User: The target is a PhnB protein from Microbacteriaceae: MSISLNPYLNFHGTASDALEFYHSVLGGEIRLMQYDSIPGMMGDPAEAEKIMHGQIDTPDRLTIMAADYPSSMADAPDAAASGHSVCVSGDDADRIRALWEGLSQGAQIREPFETAPWGDTFGMLADRFGVPWMFSLAPQAGADSPS

The starting binder is this nanobody: QVQLVESGGGLVQAGGSLRLSCAVSGRDDNIVPMGWFRQAPGKEREFVATIFVYQDYALYADSVKGRFTISRDTAKNMVFLQMNSLKIEDTALYYCAVFALPETKTYSLNSAYAYWGQGTQVTVSS

Backbone model:
């Protein structure tokens, strides 16, 4: 038995697009289950094609889960409106910079991902779906001002 | 390896109530929705109600909305269906089912791997 912790991102019809975008950046395995995977649960075709649950699992144990609310929950807050950010942190510079660069495509950059004089690297963005992300890279050996 | 055992069916007069139980044994970490389905003689199996592992809402077929309530007891790994105001047309074999993400990597959006119970009979008499 183990435990895990991962974001669960709720959308209003764009969960498939979001998960496919995140998969293109994160890699790994993507699995999607539409509402129409359950026979007869949804009568409206537009509801049936929404994502009841999806997730990405990577070999480096990054997991993102997501779903679309049914139309009966149109007022529920989605991931862009939640007030929470997904934070990526660690010391793997190549991997973290690649994730930042990938998620930056179509994003609103809120804080550029830049190394401070003391060696920490930090950035913030809202991705193309409005989901807020924060990135933190620990100081690297020999890290100094960009030259 | 997941097994489902339904109980609580029986004969009841119209207007009455029954509570169905489904004991879920075994383990599959990919299970997401859990629900109840029914099949009347000569008809195809139809959706009744579902509840989700990761959400705090339930979905119901229009024919049972307001009369049936699905719930779960996570500690006992059980799913329940409270059936009130029963009608003759509710007579059917009631199945518990759970649905899982497929084990294999796929971009198929309609894939689900299902586990079904053997069913419990509900008969509503006038």
């Amino acid at each position: 038995m183990s435990i895990s912790l991962n974001p669960y991102l709720n959308f209003h019809g764009t969960a498939s697009d979001a998960l496919e975008f995140y998969h293109s950046v994160l890699g790994g395995e993507i699995r999607l289950m539409q509402y129409d995977s359950i026979p007869g649960m949804m009568g409206d075709p537009a509801e049936a094609e929404k994502i009841m649950h999806g997730q990405i699992d990577t070999p480096d144990r990054l997991t993102i889960m997501a779903a679309d609310y049914p139309s009966s929950m149109a007022d529920a807050p989605d991931a862009a409106a939640s007030g929470h950010s997904v934070c990526v942190s660690g010391d793997d510079a190549d991997r973290i910079r690649a994730l930042w660069e990938g998620l930056s495509q179509g994003a609103q950059i809120r804080e550029p991902f830049e190394t401070a004089p003391w060696g920490d690297t930090f950035g913030m963005l809202a991705d193309r779906f409005g989901v807020p992300w924060m990135f933190s890279l620990a100081p690297q050996a020999g890290a100094d001002s960009p030259s | 390896q997941v097994q489902l055992v339904e109980s609580g069916g029986g004969l009841v007069q119209a207007g009455g109530s029954l509570r169905l139980s489904c004991a879920v044994s075994g383990r599959d970490d990919n299970i997401v929705p859990m629900g109840w389905f029914r099949q009347a003689p000569g008809k195809e199996r139809e959706f009744v109600a579902t509840i989700f592992v990761y959400q705090d809402y339930a979905l119901y077929a229009d024919s049972v909305k307001g009369r049936f309530t699905i719930s779960r007891d996570t500690a006992k790994n059980m799913v329940f269906l409270q059936m009130n105001s029963l009608k003759i047309e509710d007579t059917a074999l009631y199945y518990c089912a759970v649905f899982a993400l497929p084990e294999t990597k796929t971009y198929s959006l309609n894939s689900a791997y299902a586990y079904w119970g053997q069913g419990t009979q509900v008969t509503v008499s006038s």

Where do they meet?

Advisor: The nanobody covers target strands bearing Arg31, Met33, Met52 and His53, plus a hydrophobic loop carrying Ile38 and Met41. Numbering runs sequentially along each chain, without an antibody scheme. Every structure and change in binding here is computed, not measured.

User: Is predicted binding worse or better with Thr106Val in CDR3?

Advisor: Neither; it is about the same. Threonine has no lasting contact, and the similarly sized valine only grazes target Ile30. The starting design remains the parent sequence, on which variants are built.

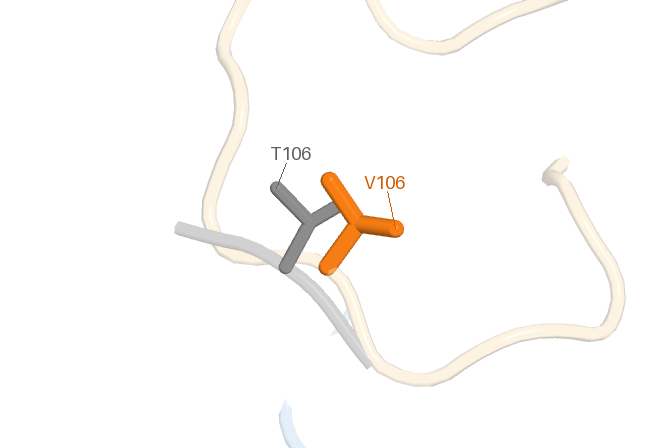
Thr106Val, with the old side chain gray and the new orange; target residues, otherwise blue, are too distant to appear. In every panel, a dashed line is a polar contact in that particular model; the discussion ignores those that don't recur across predictions.

User: Would you expect Asn30Tyr, Leu101Phe, Tyr107Met and Asn110His together to loosen the binder's hold?

Advisor: Yes, the modelled hold loosens. In CDR1, position 30 loses its hydrogen bond to target Arg31. In CDR3, methionine lacks the hydroxyl of Tyr107, and the bond to target His23 disappears. Phe101 and His110 both gain packing against target Leu32, apparently too little compensation. The mutations are dropped.

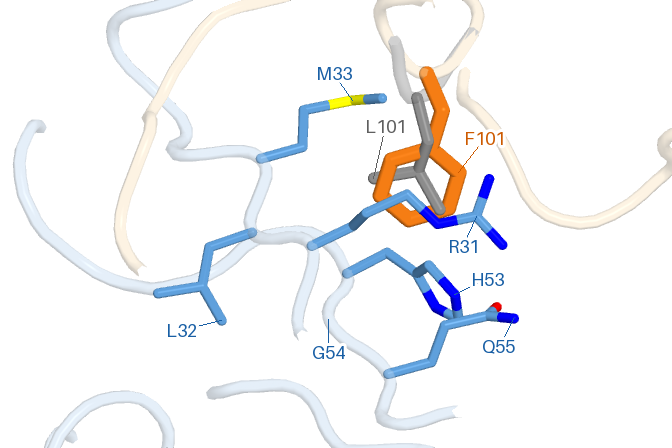
Leu101Phe beside target Arg31, Leu32, Met33, His53 and Gln55.

User: Does Leu101Ile alone sacrifice binding strength?

Advisor: Yes, predicted strength falls. Leucine nestles among target Arg31, Met33, His53 and Gln55, while the variant cannot be placed reliably. Isoleucine branches closer to the backbone and may fit less well, so leucine stays.

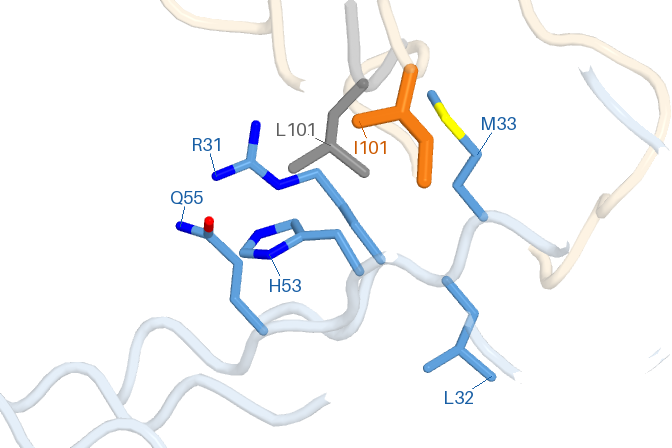
Leu101Ile with target Arg31, Met33, His53 and Gln55.

User: Is binding worse or better with Asn30Phe, Thr50Tyr, Leu59Phe and Leu101Arg?

Advisor: Far worse in the prediction, and no dependable structure shows why. In the parent sequence, which stands, CDR2's Thr50 and Leu59 lie against target Met41, and Asn30 and Leu101 contact target Arg31. Rings might crowd that methionine, and the two arginines might repel.

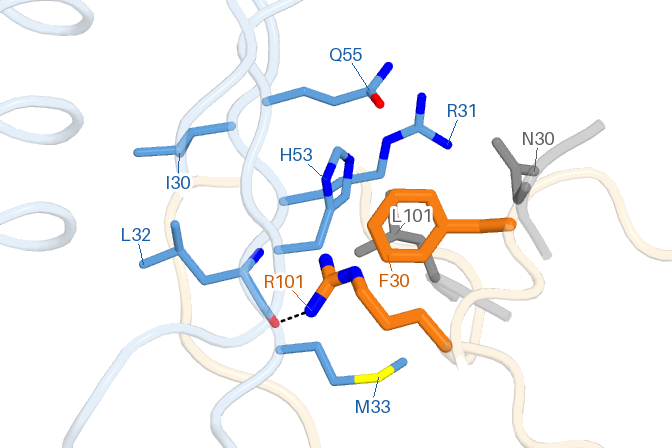
Leu101Arg and Asn30Phe with target Arg31, Met33 and His53.

User: Should Phe52Tyr, Leu59Phe, Phe99Leu and Leu109Gly loosen the hold?

Advisor: Yes, it is predicted to loosen, so none is kept. The original residues all touch the target: Phe52 at Tyr35 and Met52, Leu59 at Met41, Phe99 at Ile38, and Leu109 at Gln34. The variant's placement is too uncertain to say which contacts suffer.

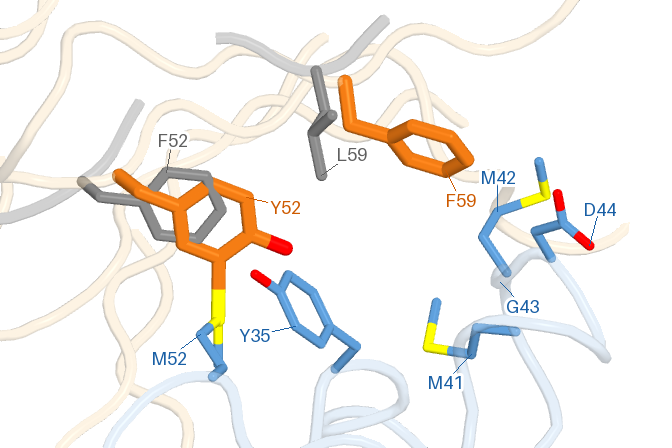
Phe52Tyr and Leu59Phe near target Tyr35, Met41 and Met52.

User: Does Leu109Arg cost binding strength?

Advisor: No, computed strength improves. Leucine at this CDR3 position rests on target Gln34. Arginine reaches a target helix, forming a salt bridge with Glu20 and a hydrogen bond to Ser16, while lying against target Leu32. Its long stem and charged tip seem to suit this partly greasy, partly polar patch. This variant becomes the parent sequence.

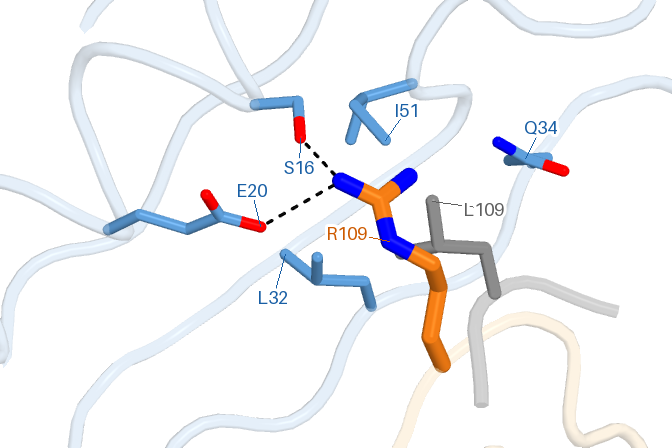
Leu109Arg among target Ser16, Glu20, Leu32 and Gln34.

User: Is binding better or worse after Thr50Met, Leu59Ile, Leu101Arg and Tyr107Phe?

Advisor: It is predicted to be far worse. Arg101 hydrogen-bonds to target Gln55, but gives up leucine's packing on target Met33 and His53 and puts positive charge beside target Arg31. Phe107 cannot make the hydrogen bond that Tyr107 now forms with target Glu20. Met50 adds contact with target Ile38, while Ile59 trades target Tyr35 and Pro70 for Met42. Repulsion is a plausible contributor, though it is not isolated. The parent sequence stays.

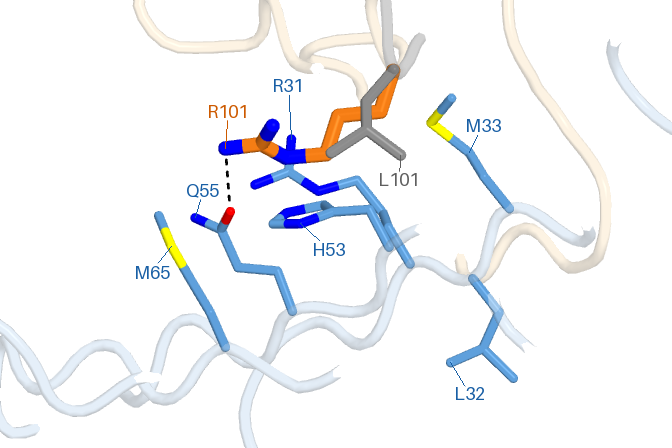
Leu101Arg facing target Arg31, Met33, His53 and Gln55.

User: Would you expect Pro102Ala in CDR3 to weaken the grip?

Advisor: No, the modelled grip is essentially unchanged. A backbone hydrogen bond to target Arg31 fades to a light touch, perhaps offset by new packing elsewhere, such as binder Val32 on target Met33. Proline is retained.

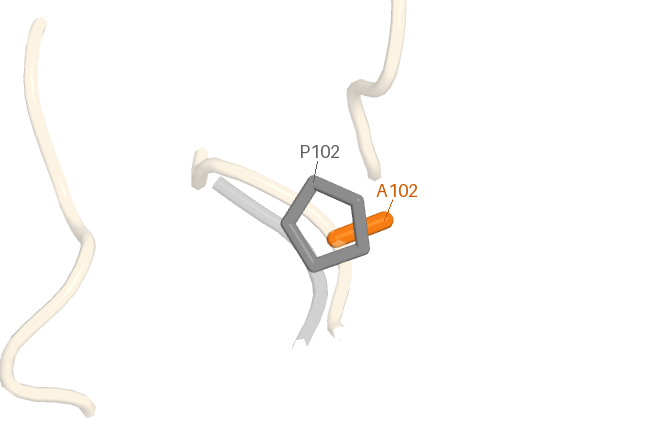
Pro102Ala, with no target residue near enough to draw.

User: Do Tyr54Ile, Ala100Leu, Thr106Met and Ser108Trp sacrifice strength?

Advisor: Yes, the predicted loss is large, and they are discarded. CDR2's Tyr54 spans target Tyr8, His53 and Met65, whereas isoleucine reaches only Tyr8. In CDR3, Ser108 pairs its backbone with target Ile30 and Leu32; tryptophan lies against that strand without those bonds, possibly because of its bulk. Positions 100 and 106 remain marginal contacts.

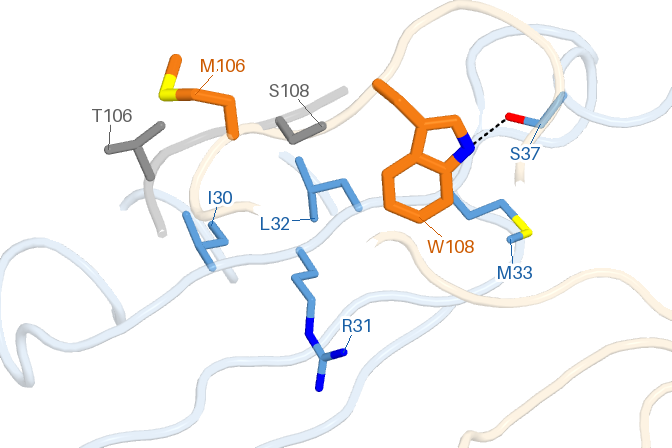
Ser108Trp and Thr106Met by target Ile30, Arg31, Leu32 and Met33, with the old binder overlaid on the new pose.

User: Does binding get worse or better with Asn30Arg, Ala100Gly, Leu101Ile and Lys105Asn?

Advisor: Worse, as computed. Arg30 loses asparagine's hydrogen bond to target Arg31, and Ile101 keeps leucine's target contacts except Gln55. Position 105 swaps a hydrogen bond with target Glu29 for one with Ile30, and position 100 still just brushes target Met33. This agrees with Leu101Ile alone, and nothing carries forward.

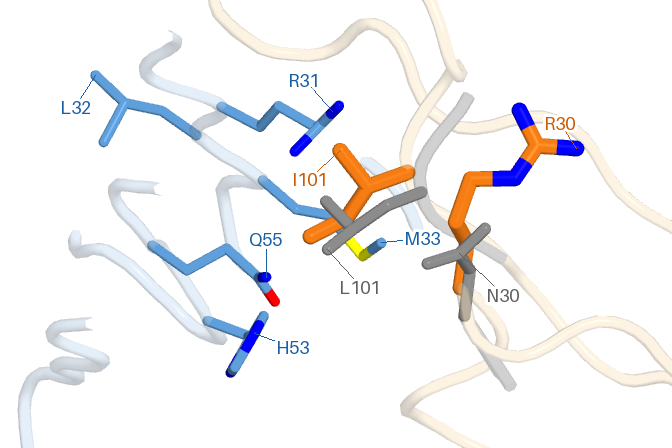
Leu101Ile and Asn30Arg with target Arg31, Met33, His53 and Gln55.

User: Would Val32Ile, Lys105Gly, Ser108Val and Ala112Leu loosen the hold?

Advisor: No, they are predicted to tighten it. In CDR3, Leu112 extends alanine's contact with target Met33 to Ser37 and Ile38. Val108 preserves the backbone pairing and adds packing on target Arg31. CDR1's Ile32 still meets target His53, while Gly105 loses the bond to target Glu29. Modestly larger nonpolar side chains probably fill spare room, though no single mutation can be credited. All four enter the parent sequence.

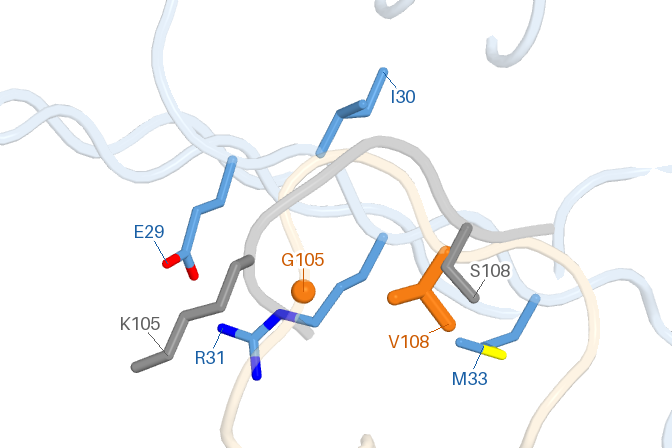
Ser108Val and Lys105Gly alongside target Glu29, Ile30, Arg31 and Met33.

User: Does Pro33Val in CDR1 give up strength?

Advisor: No, predicted strength rises, and the mutation is kept. Both residues sit against target Ile38 and Met52, so those contacts do not explain the gain. Valine may let the loops settle differently, since binder Pro102 now meets target Met33.

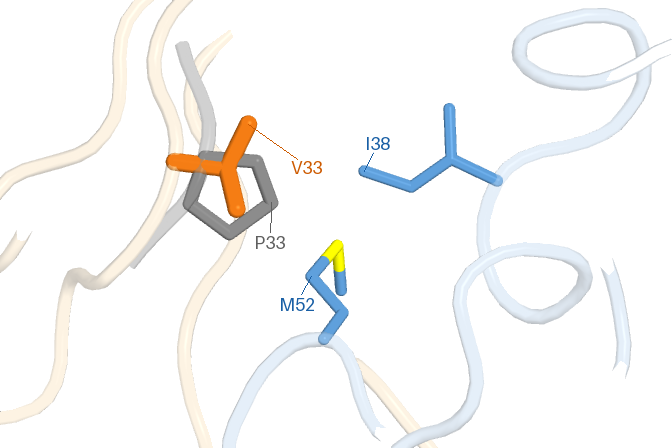
Pro33Val next to target Ile38 and Met52.

User: Is binding worse or better with Phe52Tyr, Tyr57Glu, Phe99Leu and Tyr107His?

Advisor: Far worse, by prediction. Tyr52 keeps target Met52 but loses Tyr35 and Met41. Glu57 keeps target Met73 but loses the hydrogen bond to Tyr35 and packing on Pro70. Leu99 and His107 retain their predecessors' contacts, suggesting that the trouble is added polarity where CDR2 meets a largely hydrophobic surface. The parent sequence is unchanged.

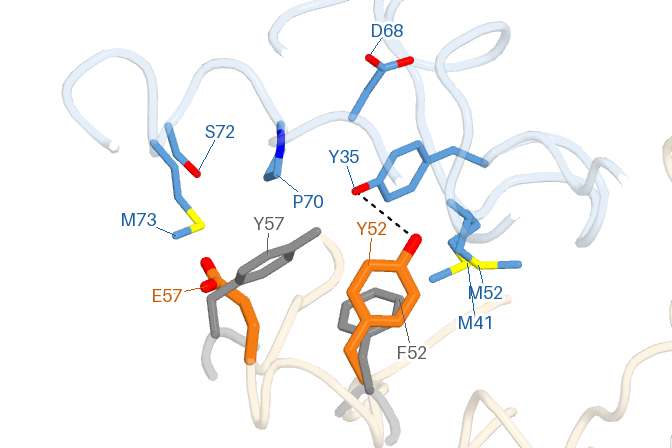
Phe52Tyr and Tyr57Glu with target Tyr35, Met41, Met52, Pro70 and Met73.

User: Would you expect Glu103Leu in CDR3 to loosen the hold?

Advisor: Yes, the computed hold slackens, so glutamate stays. Either residue only skims target Glu29 and Arg31, leaving the contacts uninformative. Longer-range attraction to that arginine may be lost.

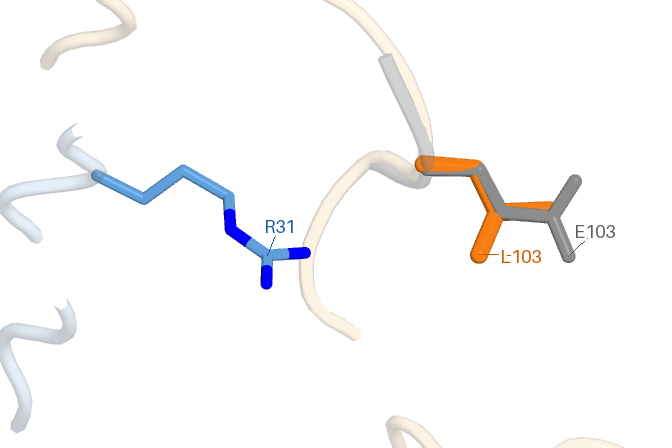
Glu103Leu near target Arg31.

User: Does Leu112Phe sacrifice strength?

Advisor: Yes, modelled strength drops. The ring keeps target Met33 and Ser37 but misses Ile38, and binder Phe52 loses target Met41. Leucine's shape seems to matter more than added bulk, and it stays.

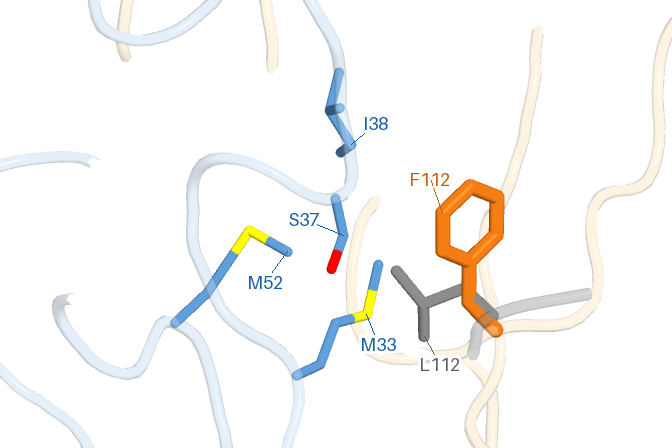
Leu112Phe beside target Met33, Ser37 and Ile38.

User: Which design comes out best overall?

Advisor: The one combining Val32Ile, Pro33Val, Lys105Gly, Ser108Val, Leu109Arg and Ala112Leu. It is predicted to bind far better than the start, with a confidently modelled interface.

Its sequence is: QVQLVESGGGLVQAGGSLRLSCAVSGRDDNIIVMGWFRQAPGKEREFVATIFVYQDYALYADSVKGRFTISRDTAKNMVFLQMNSLKIEDTALYYCAVFALPETGTYVRNSLYAYWGQGTQVTVSS

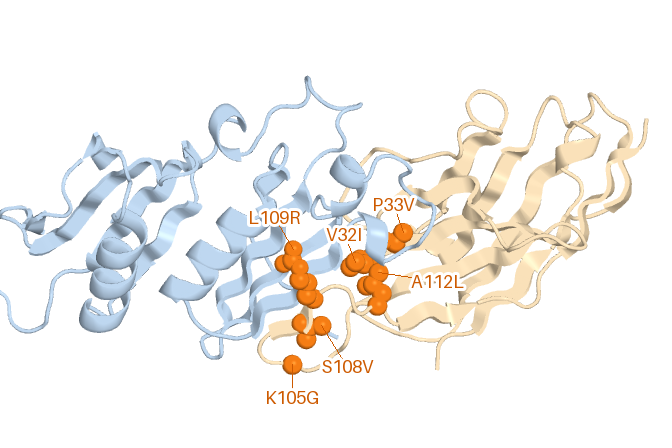
The final complex, with the target pale blue, the binder pale orange and the mutated side chains as orange spheres.

User: What does this target want from a binder?

Advisor: The predictions favor nonpolar cover for target Ile38, Met41 and Met52, supplied by binder Val33, Phe37, Phe47, Phe52, Leu59, Phe99 and Leu112. They favor tyrosines at binder positions 54 and 57 for broad packing, and leucine at 101 against target Met33 and His53.

Along target Ile30 and Leu32, they favor CDR3 backbone pairing, with a compact residue at 108, a hydrogen-bonding tyrosine at 107 and arginine at 109. That arginine ends up bonded to target Gln34, so its value may not depend on the salt bridge.

They argue against isoleucine at binder position 101, leucine at 103 and phenylalanine at 112. Less certainly, because these come only in combinations, they also disfavor positive charge at 101, tryptophan at 108 and extra polarity at 52 and 57.